Designing a minibinder against a VCBS repeat-containing protein

The target was a VCBS repeat-containing protein from a Chitinophagales bacterium: MKRLSLLFFFYLATVNTTFSQEIIKGLKNTVSLVQKSAKIPSIKNKDGSTIVLRYKESEGLMVTMGKNGKNSDFSGPFPNALMVQVGEMDIDKDGKLEILVGSRTSPESVEVEIYKKAEFEIFYKLWSTLTGFDSFEFTGDGHIKLYDTKGNFGLYTIMEDGKLNAM

The starting binder had 82 residues: MITVDEFLAEVEREFARRGERPTFKPLNPSAEARGRQVLVEFRARGVEFIIVFGASFEDASPEEVRRRIDVAWNIAERRARR

The site lay mostly on β-strands. The binder's third strand paired, through I50 and V52, with the backbone of target T129 and T131. Binder Q37 and L39 met target Y156, binder E41 and E48 formed salt bridges with target K163, and arginines on the fourth helix faced target E111 and E113.

All structures were computed rather than measured, and every binding outcome is a prediction drawn from a modeled interface.

Trial 1 evaluated I50L, R67L and I75L, which together were predicted to hurt binding. On the pairing strand, L50 reached target L164 but lost the backbone hydrogen bond to T129. In the fourth helix, L75 added contact with target T129, while position 67 stayed unengaged. Poorer strand pairing may have outweighed the extra packing. The starting sequence remained the working design.

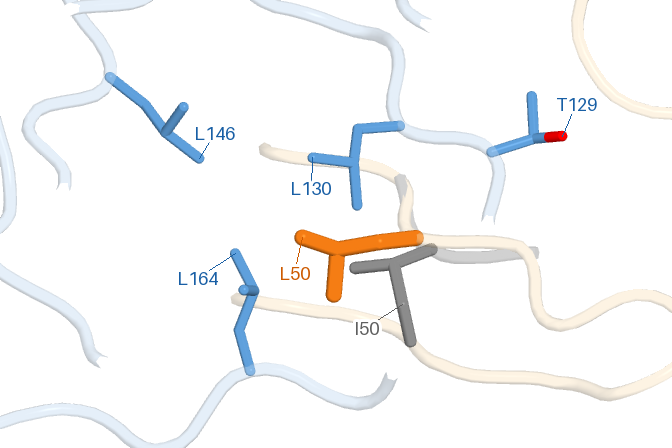
I50L beside target T129, L130, L146 and L164, with the old side chain gray, the new one orange and target residues blue. The close-ups each come from a single predicted structure, whose polar contacts are dashed; the text goes by what most predictions agree on, which may be fewer bonds.

Trial 2 built I50Q and F57H into the working design, giving a far stronger predicted binder. Q50 preserved the strand pairing, lay against target L130, K163 and L164, and hydrogen-bonded to the L164 backbone. Glutamine suits such a site because its stem can pack while its amide bonds. In the third helix, H57 met target G132, whereas phenylalanine had found no stable partner. Either replacement could have driven the gain, and both were carried forward.

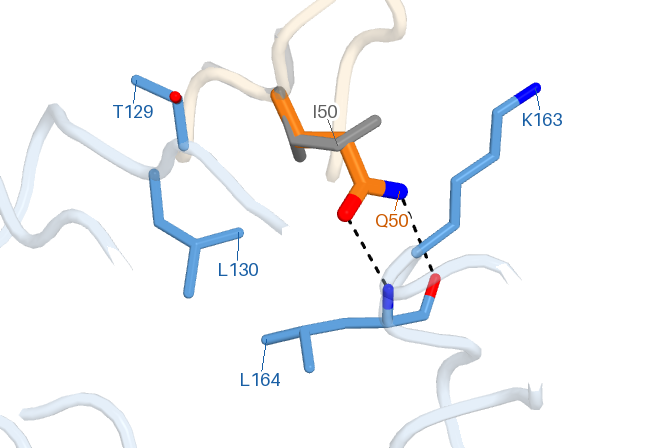
I50Q with target T129, L130, K163 and L164.

In trial 3, I2V, A55E and E64Q amounted to a large predicted loss. Position 2 made no lasting contact either way. Third-helix A55 had grazed target D148, K150 and N152, and fourth-helix E64 had sat near target E108, but neither new residue engaged. Binder D59 also lost its salt bridge to target K150, suggesting a disturbance around the third helix.

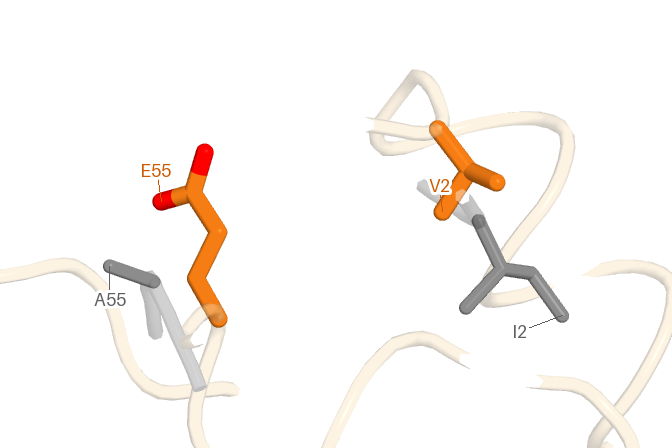
A55E and I2V, with the old binder laid onto the new pose and no target residue near enough to draw.

For trial 4, E32N, E48K and R68K, the computed result was much weaker binding. Second-helix N32 let go of target L155, and K68 lost the arginine's faint contacts. On the third strand, E48K turned a salt bridge with target K163 into a meeting of positive charges, a plausible source of the loss.

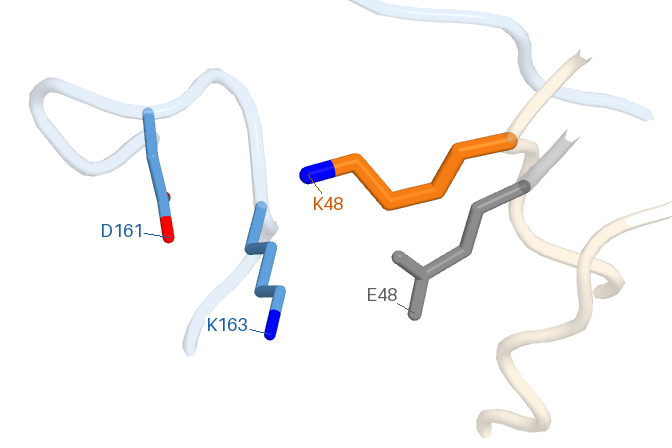
E48K with target D161 and K163.

Trial 5 tested P29W, R34N and S56Y, which hurt predicted binding badly. In the second helix, R34 had rested against target F153 and bonded to its backbone, whereas N34 touched only target N152. The new aromatic rings offered little in return: W29 merely brushed target M167, and Y56 found no partner.

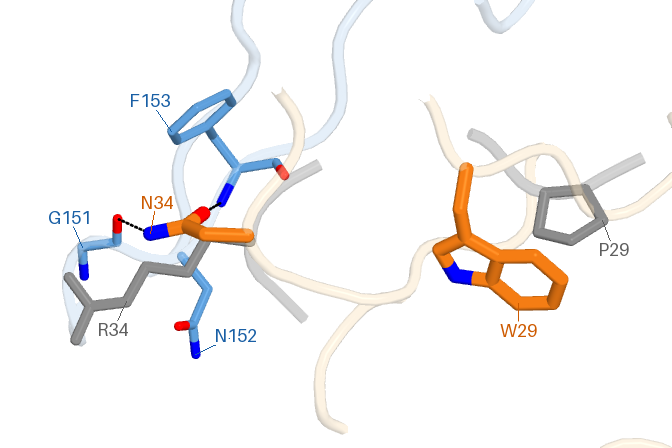
R34N and P29W with target G151, N152 and F153.

The trial 6 variant, carrying L39F, Q50Y and R79I, was modeled as a far weaker binder. Second-strand F39 touched more of the target, but Y50 lost the hydrogen bonds to the target backbone at T129 and L164. I79 gave up a salt bridge to target E113 and a hydrogen bond to Y115. Added hydrophobic contact apparently could not repay these polar losses.

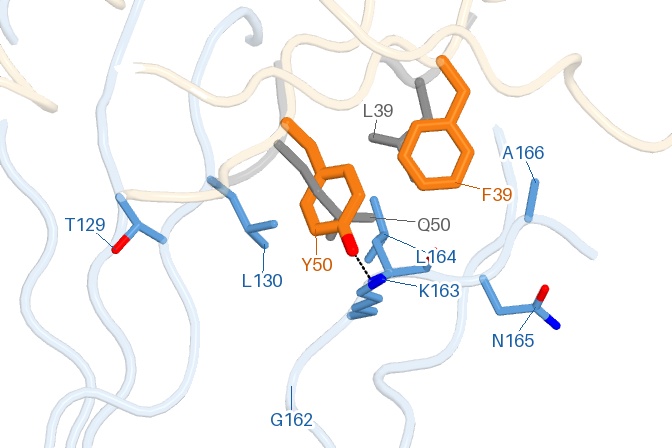
Q50Y and L39F with target T129, L130 and G162 through A166.

In trial 7, E32F, R34Y and E41D made little difference to predicted binding. Second-strand D41, though shorter, kept the salt bridge to target K163. F32 lost target L155 and Y34 lost the backbone bond to target F153, so neither contact seemed essential. The working design stayed as it was.

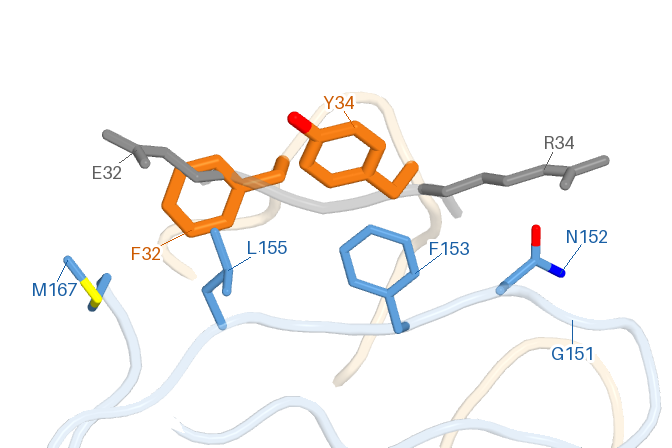
R34Y and E32F with target N152, F153 and L155.

Computation for trial 8, E32G, R34S and E48T, gave much weaker binding. The small residues at 32 and 34 largely withdrew from the target, and neutral T48 could not form the salt bridge to target K163. Since trial 7 had tolerated similar second-helix contact losses, the missing charge or a helix loosened by glycine seemed a likelier cause.

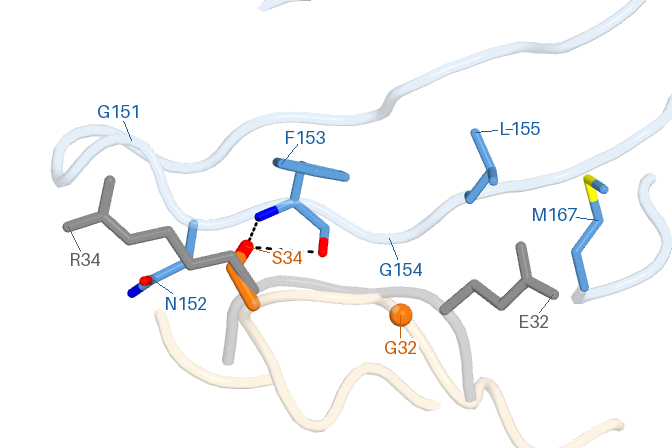
R34S and E32G with target N152, F153, G154 and L155.

Trial 9 examined S30E, Q50E and H57Q, which sharply reduced predicted binding. Second-helix S30 had lain against target G154 and bonded to the L155 backbone. The variant could not be placed reliably, so its contacts offered no explanation. Chemically, though, glutamate at 50 lacks glutamine's ability to donate a side-chain hydrogen bond.

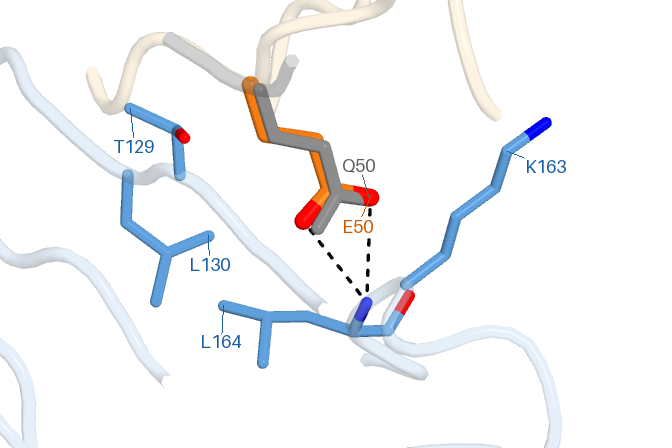
Q50E with target T129, L130, K163 and L164.

Built with P29E, E32D and Q37L, the trial 10 variant was the weaker binder in the prediction. Loop residue Q37 had hydrogen-bonded to target Y156 and the backbones of L146 and G154. Leucine, having no polar tip, kept only the contact with target F153, which probably contributed to the decline. D32 shifted from target L155 to F153, and position 29 stayed marginal.

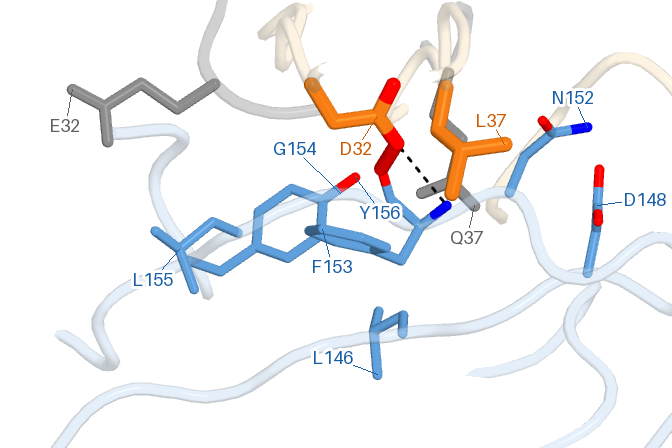
Q37L and E32D with target L146, F153, G154, L155 and Y156.

In trial 11, A55E and E64Q came out as a large loss for modeled binding, so the setback of trial 3 did not require I2V. Neither new side chain held on to the target. An acid near target D148 might have been unwelcome in this design, but the small contact changes did not explain so large an effect.

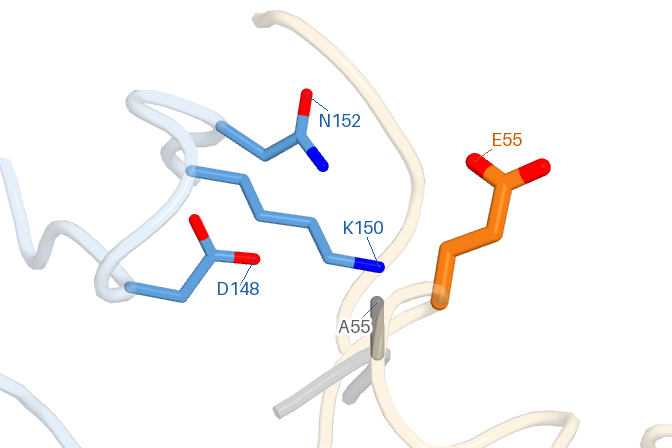
A55E with target D148, K150 and N152.

For S30E, R34K and E64Q in trial 12, computed binding was far weaker. None of the new residues engaged steadily, and the hydrogen bonds to the target backbone at F153 and L155 vanished. Binder L39 also parted from target Y156. Glutamate may have fitted poorly where the small serine had sat.

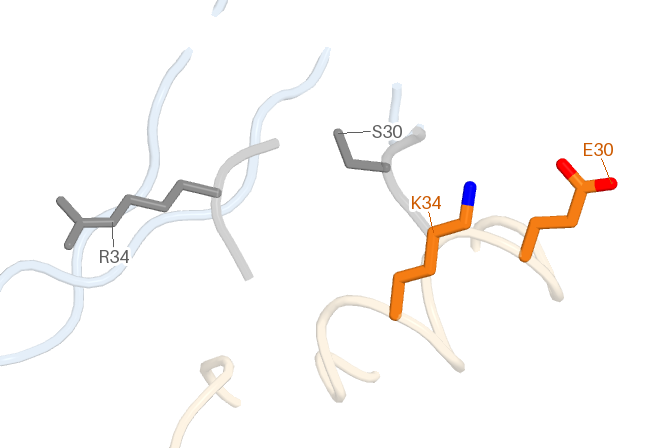
R34K and S30E, with the old binder overlaid on the new pose and no target residue within drawing range.

Trial 13 assessed L39A, E64Q and R79E, which were predicted to harm binding greatly. No dependable arrangement of the complex emerged. Judging from the old contacts, alanine would have removed packing against target Y156 and L164, while E79 would have confronted target E113 with a like charge.

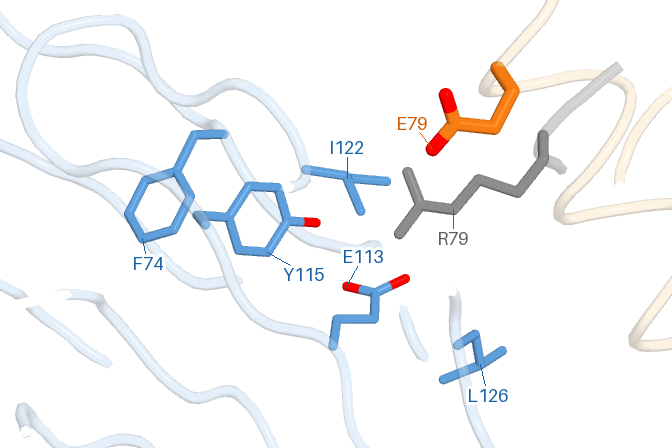
R79E with target E113, Y115 and L126.

Trial 14 put S30E and A55E into the working design, yielding a much weaker predicted binder. E30 lost the serine's hold on target G154 and L155, while E55 only skimmed target D148 and N152. Every variant containing S30E had fared badly, although none isolated it.

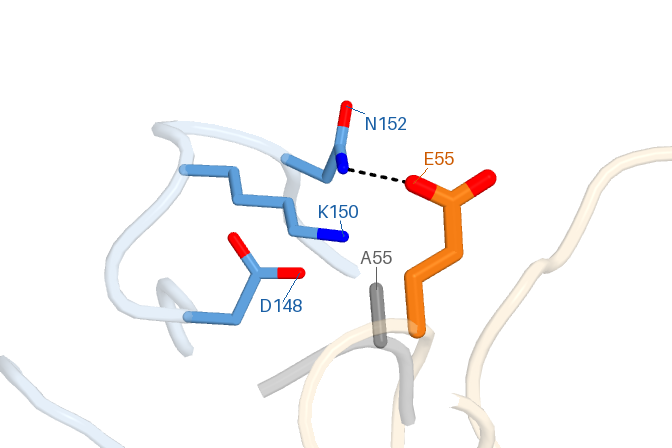
A55E alongside target D148, K150 and N152.

In trial 15, E58R, D59E and E64Q were a large gain for predicted binding. In the third helix, R58 made no lasting contact and E59 kept the salt bridge to target K150. Q64 now rested against target E108, where glutamate had brought two negative charges together. Relief of that repulsion plausibly helped, but E64Q had also appeared in several losing variants, so its companions seemed to matter. All three replacements entered the working design.

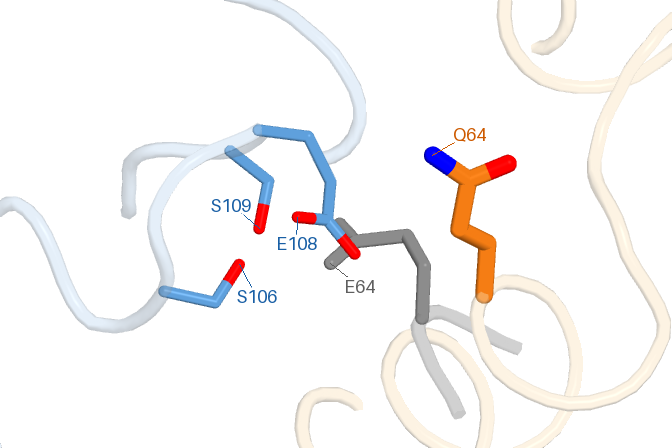
E64Q with target S106, E108 and S109.

For trial 16, E41D, A55E and R68H, the computation gave tighter binding. Fourth-helix H68 settled against target E108, which arginine had only grazed, and may have supplied the gain. D41 retained the salt bridge to target K163. E55 hardly met target D148 and, despite its earlier record, was tolerated in this combination. All three were kept.

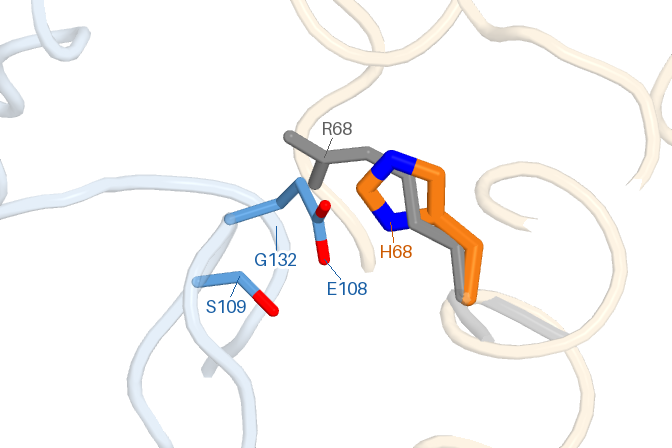
R68H with target E108, S109 and G132.

The best design overall carried E41D, I50Q, A55E, F57H, E58R, D59E, E64Q and R68H, and was predicted to bind far better than the start: MITVDEFLAEVEREFARRGERPTFKPLNPSAEARGRQVLVDFRARGVEFQIVFGESHREASPEQVRRHIDVAWNIAERRARR

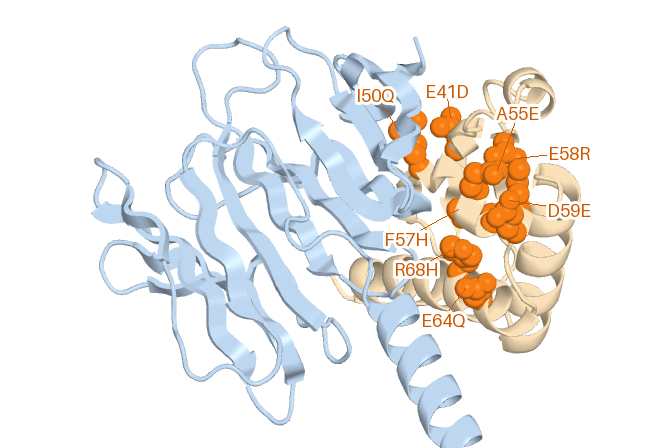
The whole final complex, with the target pale blue, the binder pale orange and side chains that differ from the start as orange spheres.

The predictions favored a binder strand paired with target T129 and T131, with glutamine at 50 reaching the target's L164 backbone. Around it, they favored an amide at binder 37 for hydrogen bonding, and hydrophobic side chains at 39 and 52 against target Y156, L164 and F133. Charges did best when complementary: binder acids at 41 and 48 toward target K163, another at 59 toward K150, and arginines at 78 and 79 toward target E111 and E113. The best combination also set binder H57 against target G132, and binder Q64 and H68 against target E108.

Because replacements always came in groups, the warnings remain inferences. The predictions disfavored sets that reversed the charge at binder 48 or 79, put glutamate in place of S30, or removed the hydrogen bonds at 37 and 50, even when hydrophobic contact grew.